Scientist: The target is a Zn-dependent protease from a Hyphomicrobiales bacterium.

Target sequence: MATRLETSPWADAHSPSVQDIGKLAEQAYRSLPGDFRALCGDLVVQVAEFASDEIIDELGGQSPYDLLGLFHPAGTLDDTGGSDSQMNVTHSVVLYRRAILDYWAEFEEPLGAIVTHILVNEIGRQYGLSDDDLEKIEIEAASEAERDARSLMQ

Starting binder sequence: PSFYDYLSPEEMIIFLKIAIEELYENAEDEYARRLAEKLESVLREIEEEGLSDEEIRKKFRRKSKLILDFEVLSIGELIERVKRIRQ

Backbone model:
């Protein structure tokens, strides 16, 4: 018999990792409507644990828990949590894992829906989209993801 | 099956109480403290609202994975303690 840990129902239990958040975000972006994705073209998704104190201060925030994601236009430095900031060749969004997980623990929304919401709002804010436009984009994204899942099963 | 399918609702309540205690022992870590407070809120909701087994499982499901971020908490050790208490 394998060890209890190997055969237990929790053998694969883990918290969402940096890599898990990144993969979820890349999938979420690909599920956004093509018209929306065309606004920024190529997008790189990055993940950090928290925004840096410098970014929080710059944006007028009170806490690293207040900032779940941030859009960085091409040609600017990104914020990967104070580790290594790099000049962006393409547009990017940084997601702040611990702030996201703190939000996820508080509210009863799926993690994928939270990530989609962050992406749509951070990108949409840059292009002046209304709240109604953003809501429609999120609804379309959810519908497209469902259709893709059904198509793969056929 | 997932680890939350392994525990009964009564065992989930015990799990939450143990996890809250362990997280507060690390309360200098603000992330641990915030999670403990959220787990306390879940526990109060379970105890005050008379939730069905399925409702308890739903409330438990999303927060239990976050406990694994904390090195002082092992999911296997927590489950062993829960099962020992319920024997």
């Amino acid at each position: 018999m394998a060890t209890r840990l190997e055969t237990s129902p929790w053998a694969d239990a883990h918290s969402p990792s940096v890599q898990d958040i990144g993969k979820l975000a890349e999938q979420a972006y690909r599920s956004l409507p093509g018209d929306f994705r065309a606004l920024c073209g190529d997008l790189v998704v990055q993940v950090a644990e928290f925004a840096s104190d410098e970014i929080i201060d710059e944006l007028g925030g009170q806490s690293p828990y207040d900032l779940l994601g941030l859009f960085h236009p091409a040609g600017t430095l990104d914020d990967t949590g104070g580790s290594d900031s790099q000049m962006n060749v393409t547009h990017s969004v940084v997601l702040y894992r611990r702030a996201i997980l703190d939000y996820w623990a508080e509210f009863e929304e799926p993690l994928g829906a939270i990530v989609t919401h962050i992406l749509v709002n951070e990108i949409g804010r840059q292009y002046g989209l209304s709240d109604d436009d953003l809501e429609k984009i999120e609804i379309e994204a959810a519908s497209e993801a469902e259709r893709d899942a059904r198509s793969l099963m056929q | 099956p997932s680890f939350y399918d392994y525990l009964s609702p009564e065992e989930m309540i015990i799990f939450l109480k143990i996890a809250i205690e362990e997280l507060y022992e690390n309360a200098e870590d603000e992330y641990a403290r915030r999670l403990a407070e959220k787990l306390e809120s879940v526990l109060r909701e379970i105890e005050e609202e008379g939730l069905s087994d399925e409702e308890i499982r739903k409330k438990f499901r999303r927060k239990s994975k976050l406990i694994l971020d904390f090195e002082v908490l092992s999911i296997g050790e927590l489950i062993e303690r829960v099962k020992r208490i319920r024997q």

Colleague: All structures and binding outcomes here come from computation, not from experiments.

Scientist: What does Y6F/K63R/E77R do to the starting binder?

Colleague: Y6, in a loop, rests against the target's W10. K63, on helix 3, touches the target's A105 and hydrogen-bonds to its backbone, while E77 on helix 4 has no stable contact. Predicted affinity falls, so the starting design stays. No reliable pose emerges, and the three mutations can't be separated.

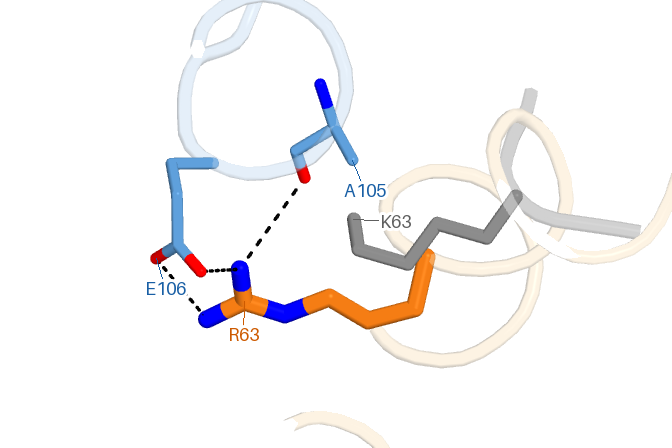
The binder's K63R beside target A105 and E106, with the old side chain gray, the new one orange and target residues blue. In every panel, a dashed line is a polar contact in that particular model; the description keeps to bonds found in a majority of the models.

Scientist: And K83R alone, on helix 4?

Colleague: K83 has no lasting contact with the target. Predicted affinity rises, making this the best design so far. Arginine keeps the positive charge and finds no lasting partner either, so the contacts don't explain the gain.

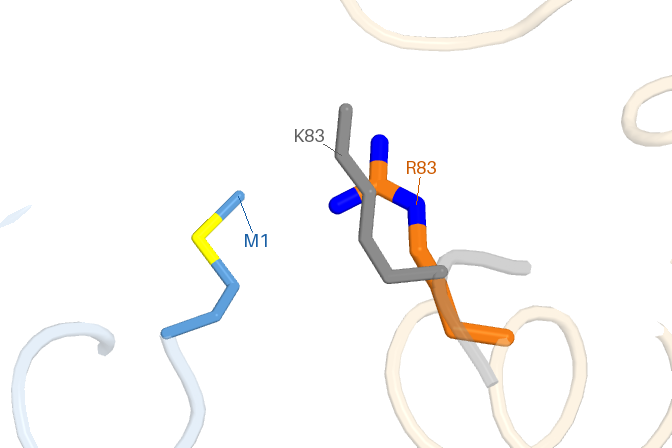
The binder's K83R, shown with target M1.

Scientist: What about adding R34H/R62Y/K63Y?

Colleague: R34, on helix 2, lies against the target's Y65 and forms a salt bridge with its D102. On helix 3, R62 touches target E108 and K63 bonds to the backbone of target A105. Predicted affinity rises, and all three mutations carry forward.

H34 keeps the Y65 contact and hydrogen-bonds to D102. Y62 spreads across the target's W104, A105, E108 and M153 and bonds to the E108 backbone, while Y63 rests on A105. Aromatic rings plausibly suit this partly nonpolar patch, though no single mutation can take the credit.

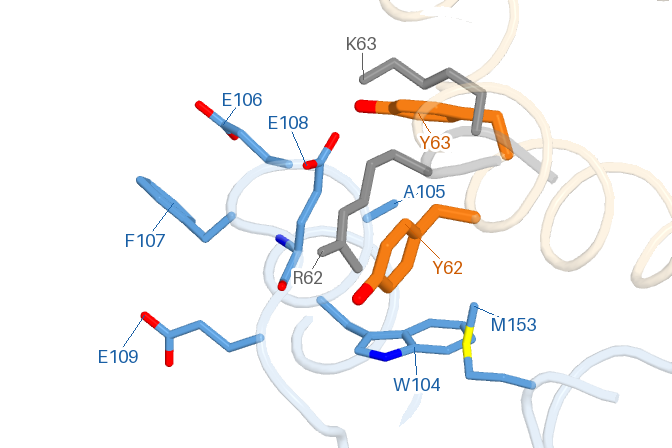
The binder's R62Y and K63Y near target W104, A105, E108 and M153.

Scientist: How does K38E fare?

Colleague: K38, on helix 2, forms salt bridges with the target's D102 and E106. Predicted affinity falls sharply, and we keep the lysine. The variant has no dependable pose, probably because it swaps attraction to two carboxylates for repulsion.

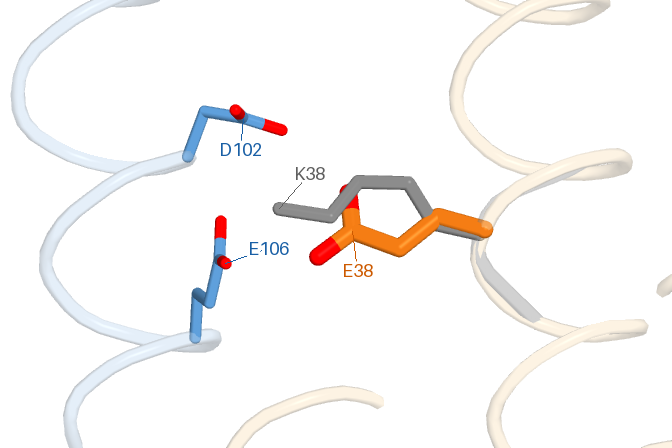
The binder's K38E beside target D102 and E106.

Scientist: What happens with Y31W/Y63R/K65Q?

Colleague: Y31, on helix 2, sits against the target's F50, Y65 and R98, and Y63 against its A105. The binder's K65, on helix 3, touches target W104 and makes hydrogen bonds with S15 and M153. Predicted affinity is about the same, so the best design so far stands.

W31 loses F50, and Q65 keeps only W104. However, R63 gains a salt bridge with E108 and a bond to the A105 backbone, and the binder's D69 bonds to S15. The gains and losses may cancel.

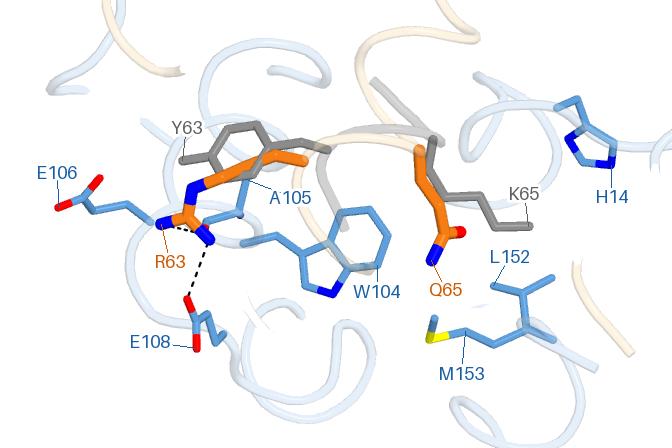
The binder's K65Q and Y63R near target W104, A105, E108 and M153.

Scientist: And G76E, on helix 4?

Colleague: G76 only grazes the target's W10. Predicted affinity rises, and this becomes the best design so far. E76 also just brushes W10, but contacts change elsewhere. The binder's S2 and F3 gain hydrogen bonds to target D12, and F3 meets A13, while contacts with target P9, W104 and the E108 backbone are lost. Glutamate favors a helix more than glycine does, so the benefit may be indirect.

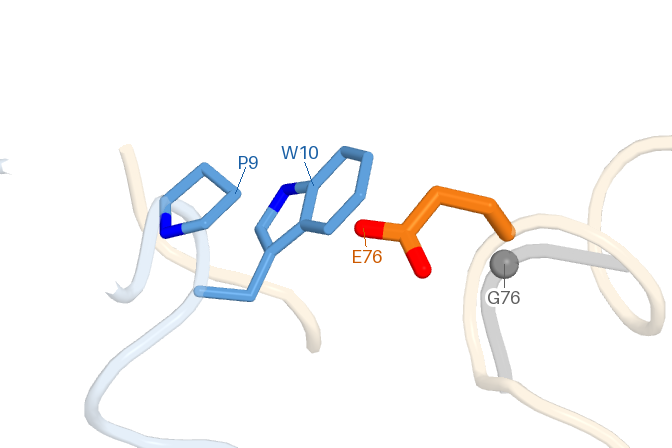
The binder's G76E near target P9 and W10, with the old binder overlaid on the new pose.

Scientist: What does H34Y do?

Colleague: H34 touches the target's Y65 and D102 and hydrogen-bonds to the latter. With tyrosine, predicted affinity falls, so histidine stays. Y34 retains only Y65. The binder's Y31 picks up a bond to D102 but leaves target P64, and K38 loses some of its contact with D102. The longer side chain seems less able to engage that aspartate than histidine or the original arginine.

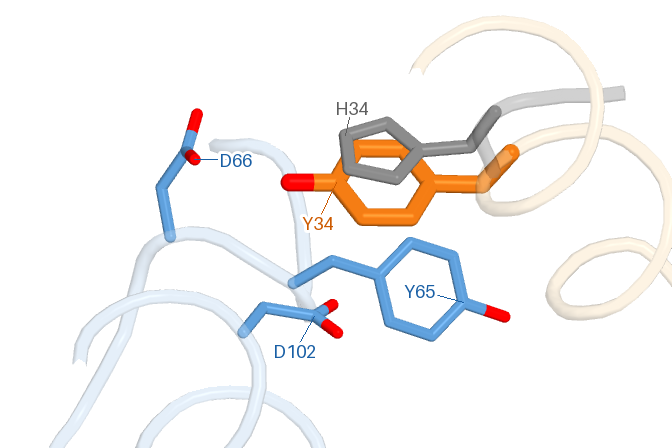
The binder's H34Y beside target Y65, D66 and D102.

Scientist: How about S2P/E30D/D69L?

Colleague: S2, in the opening loop, hydrogen-bonds to the target's D12, and E30 on helix 2 skims its P64. D69, on helix 3, touches target S15 and forms salt bridges with R97 and R98. Predicted affinity falls a long way, and none of these is kept.

The binder shifts position. P2 has no stable contact, its neighbors F3 and Y4 lose their bonds to D12, and D30 only skims target Y65. L69 settles against target L101 and W104. Losing the charge pairs and the loop's hydrogen bonds could both contribute.

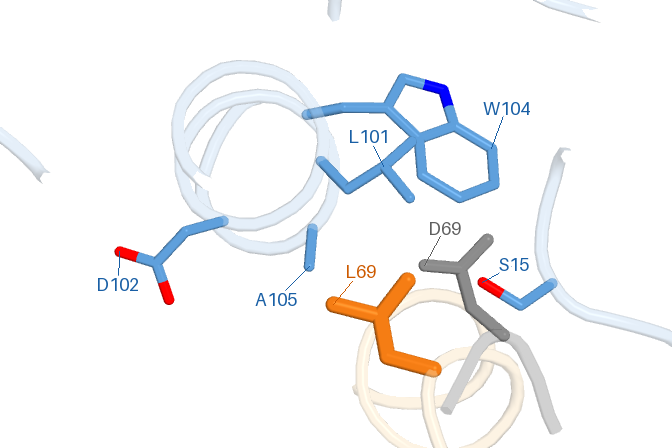
The binder's D69L near target S15, L101 and W104, with the old binder overlaid on the new pose.

Scientist: What comes of Y31L/H34F/K58E?

Colleague: Y31 lies against the target's F50, P64 and Y65, and H34 touches Y65 and bonds to D102. K58, on helix 3, pairs with target E108. There is a large fall in predicted affinity, so the variant is set aside. It has no trustworthy pose. Leucine removes a ring, phenylalanine can't supply histidine's hydrogen bond, and glutamate would face a like charge, so any of them could be responsible.

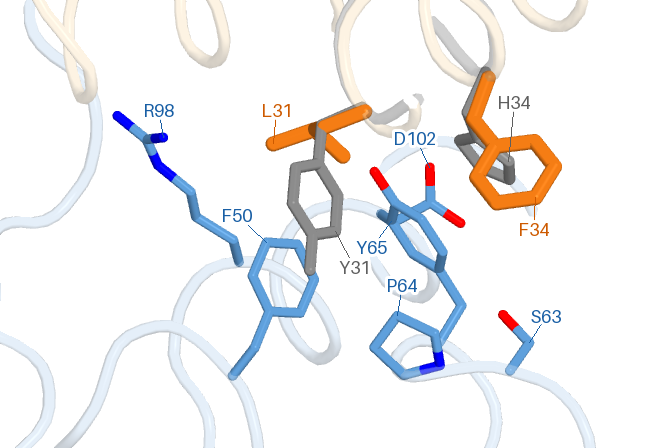
The binder's Y31L and H34F near target F50, P64, Y65 and D102.

Scientist: And Y31F by itself?

Colleague: This removes just the hydroxyl from the ring that meets the target's F50, P64 and Y65. Predicted affinity holds roughly level, and Y31 stays. F31 touches the same residues, which suggests the hydroxyl adds little.

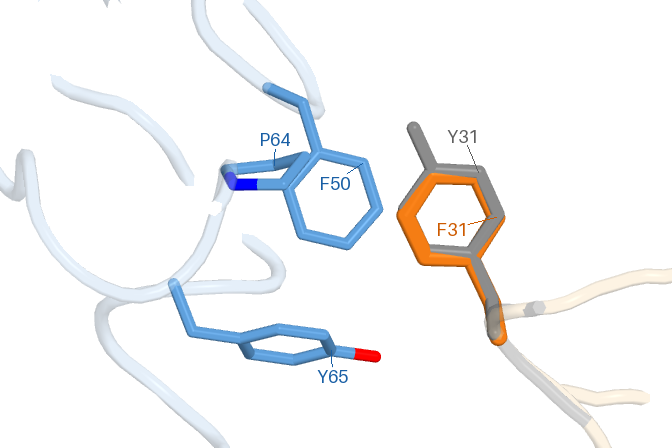
The binder's Y31F beside target F50, P64 and Y65.

Scientist: What about Y31F/Y62W/Y63G?

Colleague: Besides Y31 at that same patch, this changes Y62, which covers the target's W104, A105, E108 and M153, and Y63, which rests on A105. Predicted affinity falls steeply, and the tyrosines remain. No convincing pose is found. Since Y31F alone is neutral, suspicion moves to the other two: tryptophan may be too bulky, and glycine removes a side chain and may weaken helix 3.

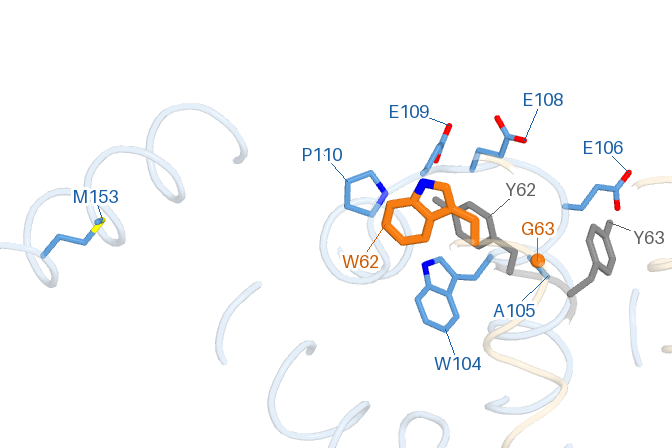
The binder's Y62W and Y63G near target W104, A105, E108 and M153.

Scientist: What does K38A do?

Colleague: K38 pairs with the target's D102 and E106 and also bonds to the D102 backbone. Predicted affinity falls greatly, so lysine is retained. No reliable pose remains. Alanine brings no repelling charge, so simply losing the lysine's interactions appears to be very costly.

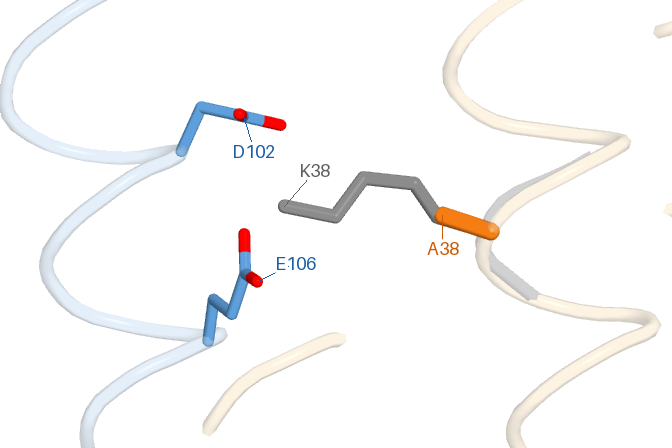
The binder's K38A beside target D102 and E106.

Scientist: And K38E again, now with G76E in place?

Colleague: It replaces the same lysine that bridges target D102 and E106. Once more predicted affinity falls sharply, with no dependable pose, and the mutation is dropped. Both replacements point to a need for positive charge here.

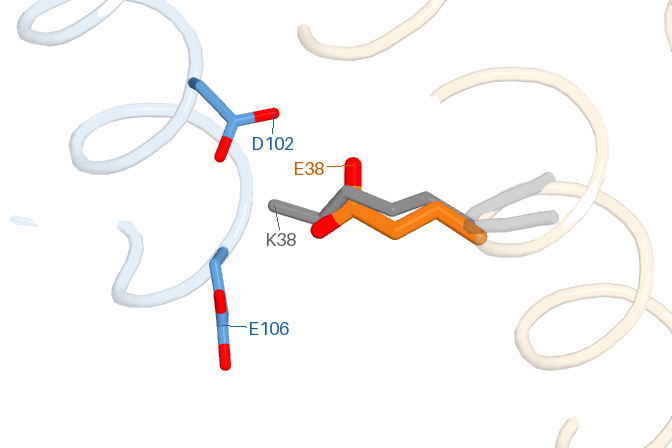
The binder's K38E, shown with target D102 and E106.

Scientist: How does H34Y/K58R/Y62R do?

Colleague: H34 touches the target's Y65 and bonds to D102, K58 pairs with its E108, and Y62 spans its W104, A105, E108 and M153. Predicted affinity falls, leaving the best design so far unchanged.

R58 keeps the salt bridge. R62 gains bonds to the backbone of target W104 and E109 but loses M153. Y34 again lets go of D102, and the binder's K38 loses its salt bridge there. H34Y lowers predicted affinity on its own, so the arginines needn't be at fault.

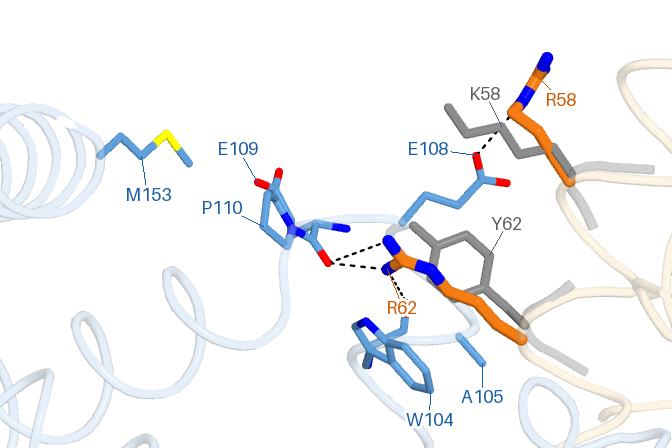
The binder's Y62R and K58R near target W104, E108, E109 and M153.

Scientist: And L68Y, on helix 3?

Colleague: L68 makes only glancing contact with the target's A13. Predicted affinity falls, so leucine stays. Y68 lies against target A13 and H14, and the binder's K65 and D69 gain bonds to H14 and S15. But its S2 loses target D12, Y4 loses A13 and Y31 loses P64. The larger ring may gain local contact by unseating other parts of the binder.

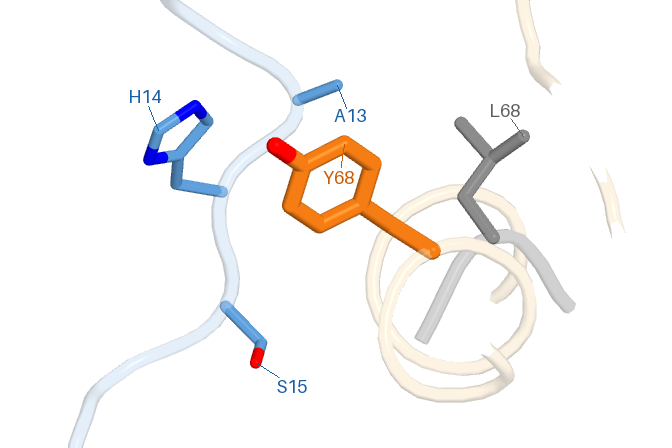
The binder's L68Y beside target A13, H14 and S15.

Scientist: Which design is best overall?

Colleague: The one carrying R34H/R62Y/K63Y/G76E/K83R. Its predicted affinity is far above the starting design's, and its interface is modelled with confidence.

Final binder sequence: PSFYDYLSPEEMIIFLKIAIEELYENAEDEYARHLAEKLESVLREIEEEGLSDEEIRKKFRYYSKLILDFEVLSIEELIERVRRIRQ

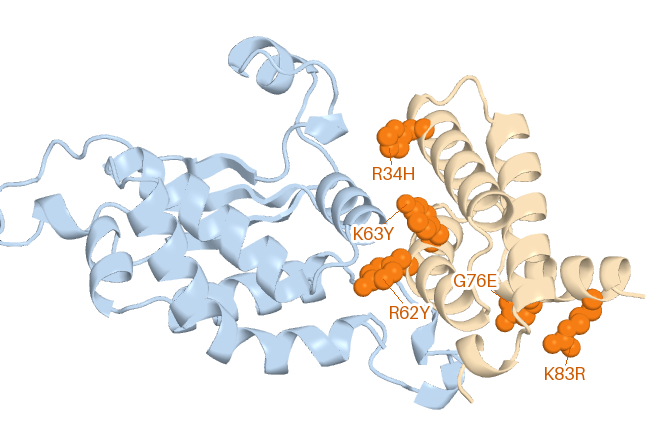
The whole final complex, with the target pale blue, the binder pale orange and side chains that differ from the start as orange spheres.

Scientist: So what does this target want from a binder?

Colleague: The predictions most clearly favor a positive side chain at binder position 38, where lysine meets target D102 and E106. Beside it, they favor histidine at 34 to bond with D102, and accept tyrosine or phenylalanine at 31 against target F50, P64 and Y65.

On helix 3, the favored design puts tyrosines at 62 and 63 over the target's patch around A105, lysines at 58 and 59 by its E108, and aspartate at 69 by its R97 and R98. The binder's K65 reaches target residues 12 to 15 and W104, and L66 touches L101 and A105. Its opening loop hydrogen-bonds to target D12, while F3, Y6, I75 and I79 gather around target W10. These positions are not tested singly. E76 and R83 are favored despite little or no direct contact.

The predictions argue against alanine or glutamate at 38 and tyrosine at 34 or 68. Less certainly, since these come from combined mutations, they discourage proline at 2, glutamate at 58, tryptophan at 62, glycine at 63 and leucine at 31 or 69.